Q: What are the starting sequences?

A: The target is the bacterial UPF0102 protein UU50_C0014G0010, possibly a single domain of it: MDPRRQFGNLAEKLAARFLVSKGMKIIKRQYRTRAGEIDLIARDGNEIVFVEVKARRGHQFGYPEESVTSSKLRKIQTTAELYLQKHCLLGSSYRIDVVAIEYQEDADPIITQVPVVEV

The binder is a nanobody, numbered sequentially along its chain: QVQLVESGGGLVQAGGSLRLSCAASGLTFSIYKMGWFRQAPGKEREFVAAIYTNGITNYADSVKGRFTISRDNSKNTQYLQMNSLKPEDTAVYYCAAASLGLLESGEQSAYWGQGTQVTVSS

In silico complex, binder last:
Amino acid sequence: MDPRRQFGNLAEKLAARFLVSKGMKIIKRQYRTRAGEIDLIARDGNEIVFVEVKARRGHQFGYPEESVTSSKLRKIQTTAELYLQKHCLLGSSYRIDVVAIEYQEDADPIITQVPVVEV
Amino acid sequence: QVQLVESGGGLVQAGGSLRLSCAASGLTFSIYKMGWFRQAPGKEREFVAAIYTNGITNYADSVKGRFTISRDNSKNTQYLQMNSLKPEDTAVYYCAAASLGLLESGEQSAYWGQGTQVTVSS
Repeated sequence: MDPRRQFGNLAEKLAARFLVSKGMKIIKRQYRTRAGEIDLIARDGNEIVFVEVKARRGHQFGYPEESVTSSKLRKIQTTAELYLQKHCLLGSSYRIDVVAIEYQEDADPIITQVPVVEV
Repeated sequence: QVQLVESGGGLVQAGGSLRLSCAASGLTFSIYKMGWFRQAPGKEREFVAAIYTNGITNYADSVKGRFTISRDNSKNTQYLQMNSLKPEDTAVYYCAAASLGLLESGEQSAYWGQGTQVTVSS
């Protein structure tokens, strides 16, 4: 297995556990369509949450992988709409969040959740 | 336009204290992780401290227990309280901000201040 896929898969498991610890239910992992993919889909009460997971080691600032570009957001939005359509959920309340994970040498990872879009 | 402006640097005796401030304008402070880096003459810039959007903090080993980072989102300002200063802390200190979320049109993934000098004499 590619080390970068192992790293990403671990990060998604950590993000899922983090979201569950916040009272959310994981609906789907690694949801893929022709338009793109979504790392996690969760439910927070009546709201559907589409999650992009970002993970890295260290604490340097300004690396491109630390944030969601407009191009990436458009792919996530299109894929989210396909999910909602397929599951007859058009018109449902939803949001798009980033879960950012920073690994540390001698401590637990720092995990933050940042809103991106609410509909 | 985004600006980060440091203040509070200066000359202090070893064992003394300083408080650095970094005021930000032109960004939505609440979605940025904030931090401090420093660079001594002839050395590479090194991480000092960070404070995340959820209030979690992280420190370089060399400053743990002596430095405290904090933020006030209502003032778009972060602070670095530096206690028990040592000559090895002498450096230019840089404020930094990095987005953890969406980069809007015209935004950079990180912004840096111009730096403020801290000099610790023995």

Q: Where does it sit?

A: It covers target strands carrying V98, A100, E102 and I110 to V116, plus the loop from F61 to T69. All structures and binding effects here are computed, not measured.

Q: How does a candidate with S99L, L102I and A110F in CDR3 fare?

A: It is expected to be a weaker binder. Originally, binder S99 grazes target E66 and S67, L102 rests on target L73, and A110 on target F61. The candidate has no reliable pose, leaving the cause open.

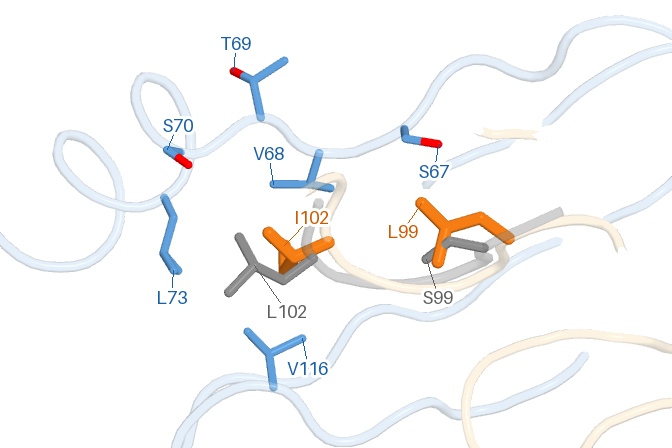
Binder L102I and S99L near target S67, V68 and L73, with old side chains gray, new ones orange and target residues blue. Only one of the repeated predictions is pictured each time, with dashes for its possible hydrogen bonds; a bond that most other predictions lack is treated as absent in the text.

Q: What about Y52W, A96H and L103Q?

A: The predicted effect is strongly negative. In the parent sequence, CDR2's Y52 hydrogen-bonds to target E102 and lies against target I110 and T112, while CDR3's A96 and L103 touch target F61 and S67. Losing the tyrosine hydroxyl could matter, but no dependable complex emerges to check this.

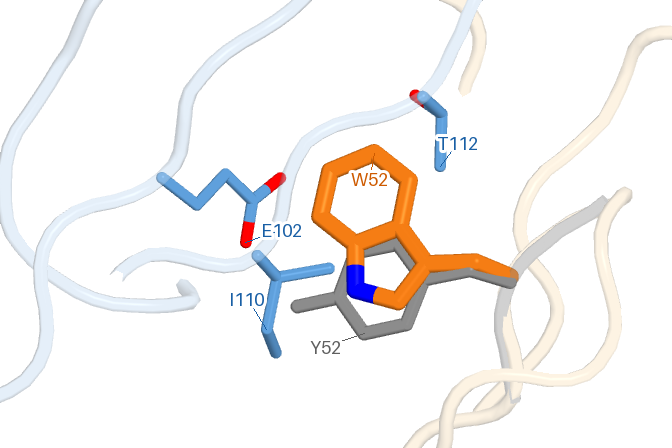
Y52W laid onto the parent pose beside target E102, I110 and T112.

Q: And A50I alone?

A: It is predicted to be harmful. This CDR2 alanine sits against target F61. The new placement is uncertain, but a branched side chain may crowd the ring.

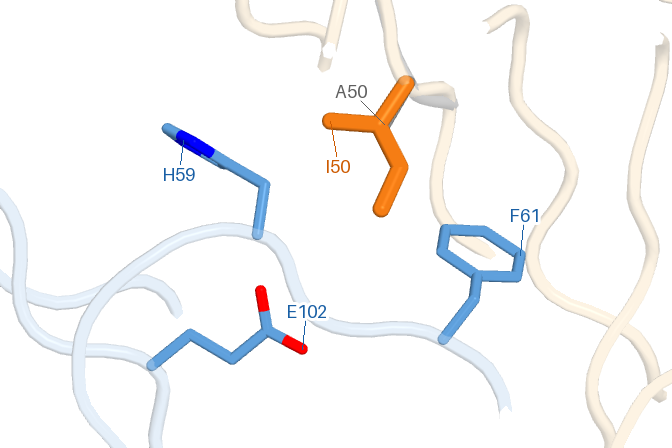
A50I near target H59, F61 and E102.

Q: What do S99G, L100I and G101V do in CDR3?

A: This candidate is expected to be a stronger binder and becomes the parent sequence. Binder G99 makes a backbone hydrogen bond to target S67. I100 keeps leucine's contact with target V114 and adds target A100, while V101 reaches target V98 and V116.

Backbone pairing with target V68 moves from binder 101 and 103 to 100 and 102. Binder L102 leaves target L73, settles against S67 and also pairs with S70. The shifted loop plausibly covers the nonpolar strand surface better, though no single change can take credit.

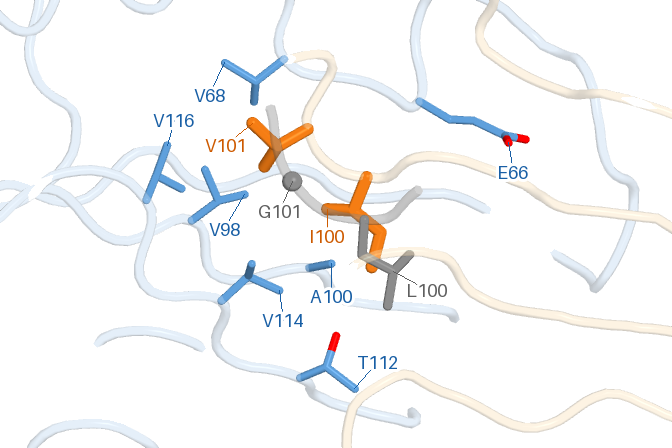
L100I and G101V among target V68, V98, A100, V114 and V116.

Q: What happens with L102K?

A: The predicted effect is negative. The lysine retains the S67 contact and backbone pairing with target V68 and S70, even adding a hydrogen bond to S70. Target V98 passes from binder V101 to I100. These contacts do not readily explain the decline.

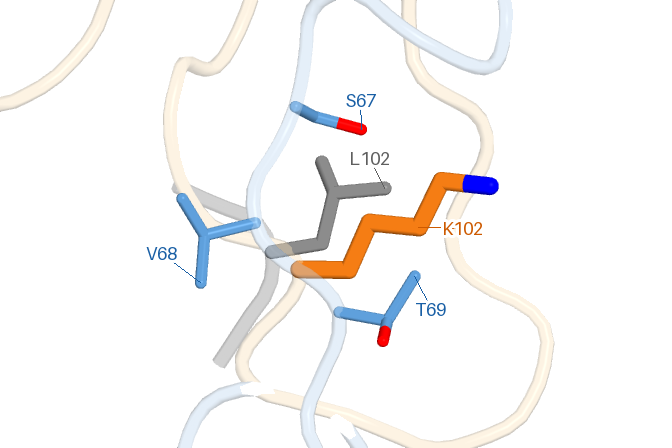
L102K beside target S67, V68 and T69.

Q: How about A110S?

A: It is predicted to be harmless, with no real gain, so alanine stays. The serine gives up target F61 and only brushes G62. Binder A50 picks up contact with F61, perhaps compensating.

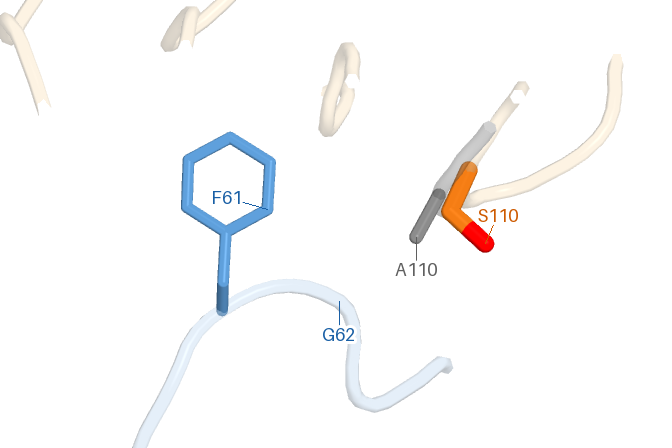
A110S near target F61 and G62.

Q: What of V101Y, L103Y and E104I?

A: A weaker binder is expected. Binder Y101 keeps target V98 and trades V116 for A100 and V114, while positions 103 and 104 remain peripheral. Binder G99 loses its bond to target S67, I100 loses target A100, and L102 comes off S67. The added bulk may unsettle CDR3.

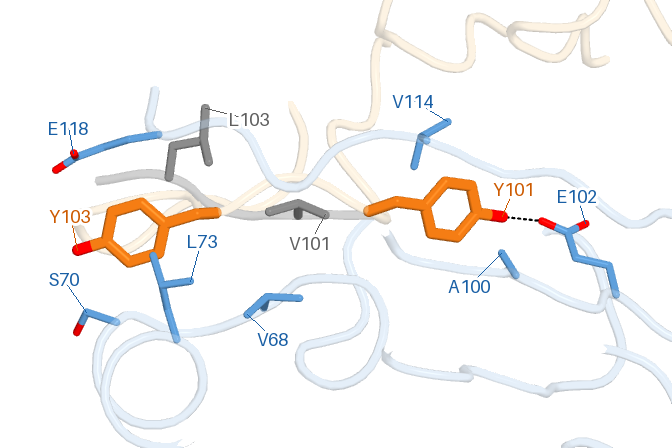
V101Y and L103Y with target V68, S70, L73, A100 and V114.

Q: And T53Y, N58A and S109P?

A: Together they are predicted to be very harmful. In the parent sequence, CDR2's N58 hydrogen-bonds to target Q104 and touches target I110, while binder T53 and S109 make only glancing contact. Alanine cannot make that bond and proline restricts the backbone, but without a trustworthy pose neither can be blamed.

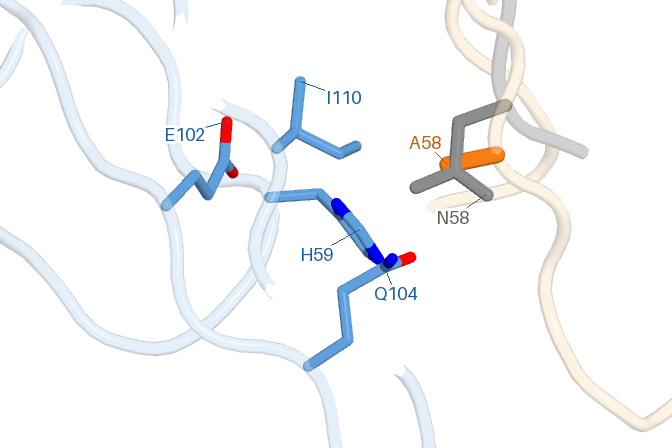
N58A near target H59, E102, Q104 and I110.

Q: Does I31L in CDR1 matter?

A: The predicted effect is neutral, and isoleucine stays. It rests on target V114, which leucine only skims, so close packing here seems dispensable.

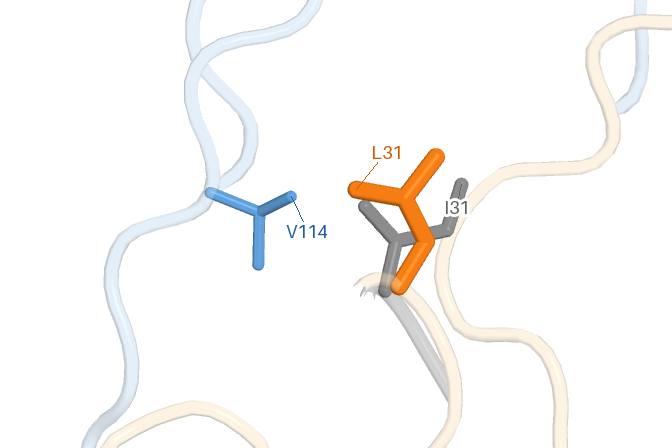
I31L beside target V114.

Q: What does A110L do?

A: It is expected to give a much stronger binder, and it joins the parent sequence. The leucine keeps target F61 and extends to G62. Binder K33 gains hydrogen bonds to target Y63 and the F61 backbone, and also lies against Y63. Binder F47, N58 and W112 lose contact with target H59, I110 and F61, respectively. The larger nonpolar side chain probably seats the target loop better against K33.

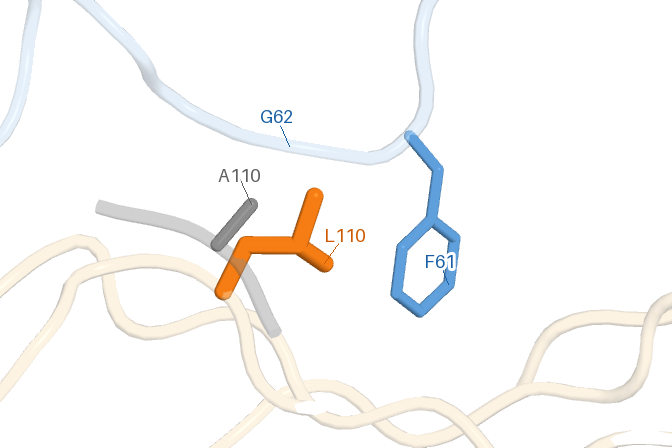
A110L against target F61 and G62.

Q: What about G35D in CDR1?

A: The change is predicted to be harmful. Glycine lies just within reach of target F61, whereas aspartate finds no stable partner and the binder shifts. Despite new contacts elsewhere, binder K33 loses its hold on F61 and its bond to Y63. A charged group probably fits poorly beside the aromatic ring.

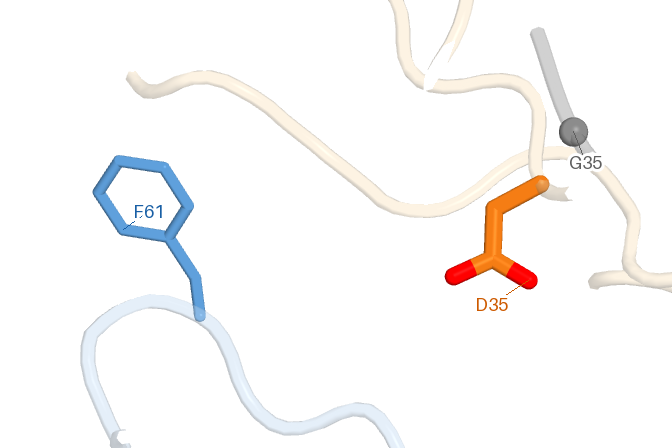
G35D near target F61.

Q: How do Y52L, I100L and L110K fare?

A: A much weaker binder is expected. In the parent sequence, Y52 bonds to target E102, I100 nestles against target K54, Y63 and A100, and L110 covers target F61 and G62. The candidate cannot be placed reliably. Removing the hydroxyl or bringing charge beside F61 could each contribute.

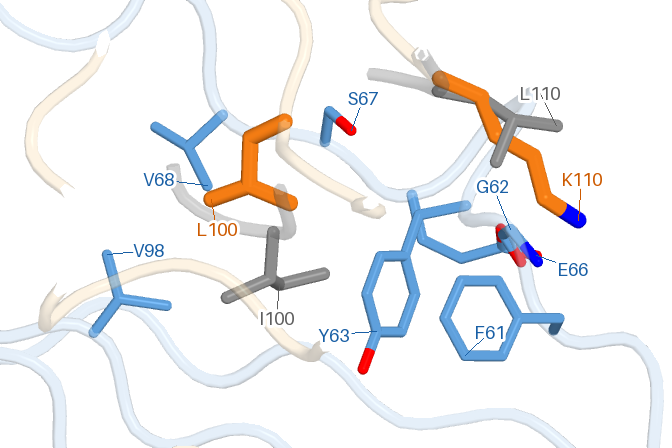
I100L and L110K laid onto the parent pose near target F61, G62, Y63 and V68.

Q: And I56L, G99P and S105T?

A: Their predicted effect is sharply negative. Beforehand, CDR2's I56 touches target I110, G99 bonds through its backbone to target S67, and S105 grazes target S70. Proline lacks a backbone NH and glycine's flexibility, which might disrupt CDR3, though the candidate's pose is unresolved.

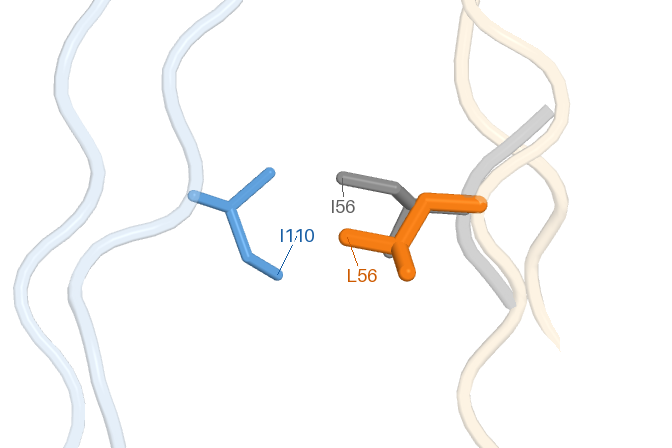
I56L laid onto the parent pose beside target I110.

Q: What about I31Q, T53R and G99T?

A: This combination is predicted to be highly harmful, and yields no credible complex. It alters binder I31 on target V114, T53 at the edge of target T112, and G99 at target S67. Glycine may permit a bend that threonine resists, but the changes are not separated.

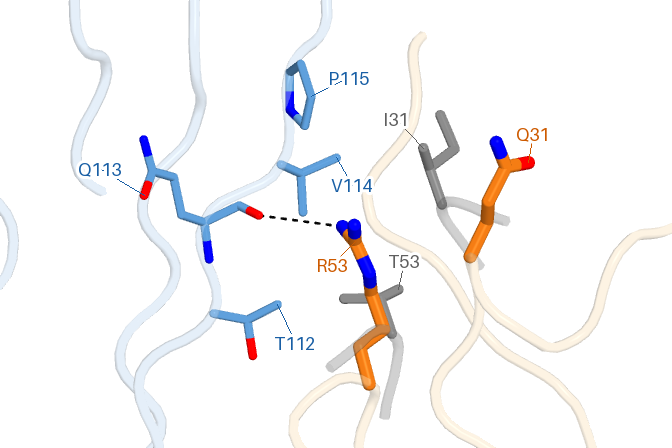
T53R and I31Q near target T112, Q113, V114 and P115.

Q: What does K33M do in CDR1?

A: The predicted effect is large and negative. The lysine forms a salt bridge with target E102 and hydrogen-bonds to Y63 and the F61 backbone. Methionine keeps only the packing against F61, and binder A98 also loses target Y63. The charged tip seems to be worth more than any repulsion from nearby target R56.

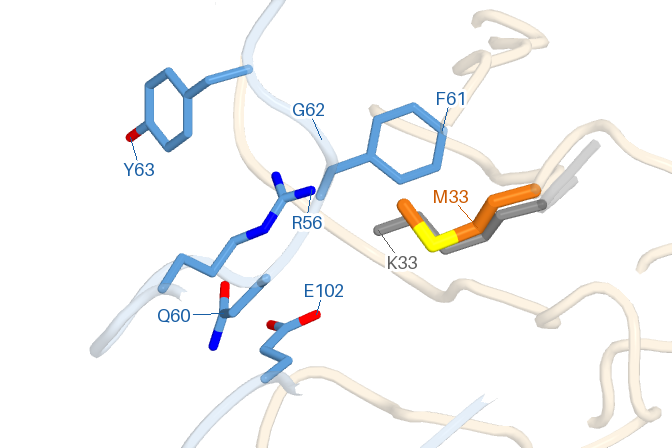
K33M among target R56, F61, Y63 and E102.

Q: And I31Y, K33G and I100Y?

A: The candidate is expected to be a far weaker binder. Glycine removes K33's polar network, while tyrosines replace the isoleucines on target V114 and against target K54, Y63 and A100. No convincing pose results. Losing the lysine fits the K33M outcome, although the added bulk may also hurt.

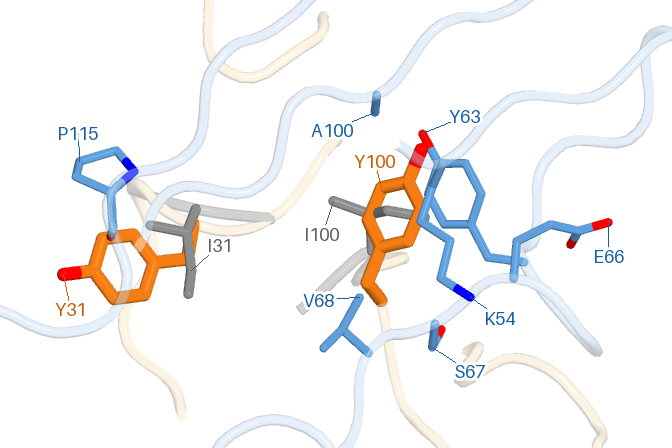
I100Y and I31Y laid onto the parent pose near target K54, Y63, A100 and P115.

Q: Which design comes out best?

A: The one carrying S99G, L100I, G101V and A110L. It is predicted to bind far better than the start, with moderate confidence in its interface: QVQLVESGGGLVQAGGSLRLSCAASGLTFSIYKMGWFRQAPGKEREFVAAIYTNGITNYADSVKGRFTISRDNSKNTQYLQMNSLKPEDTAVYYCAAAGIVLLESGEQSLYWGQGTQVTVSS

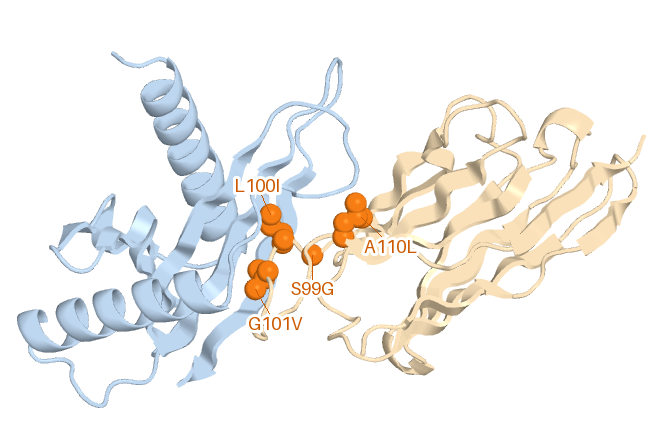
The final complex, with the target pale blue, the binder pale orange and changed side chains as orange spheres.

Q: What does this target want from a binder?

A: The predictions favor a nonpolar cradle for target F61, with leucine at binder 110, framework F37, and small residues at 35 and 50. Beside it, they favor lysine at binder 33, linking target E102 to F61 and Y63.

In CDR3, they favor G99, I100 and V101 as a set, with the branched side chains covering target V98, A100, V114 and V116, and the backbone at binder 100 and 102 pairing with target V68 and S70. CDR2's Y52, N54 and I56 cover target E102 and I110 to T112, though their individual contributions are untested. Binder 31 tolerates leucine.

The predictions argue against removing K33's charge, enlarging A50 to isoleucine, or placing aspartate at 35 or lysine at 102. Aromatic additions to CDR3 and replacements of Y52 or G99 also look unfavorable, but only on evidence from combined changes.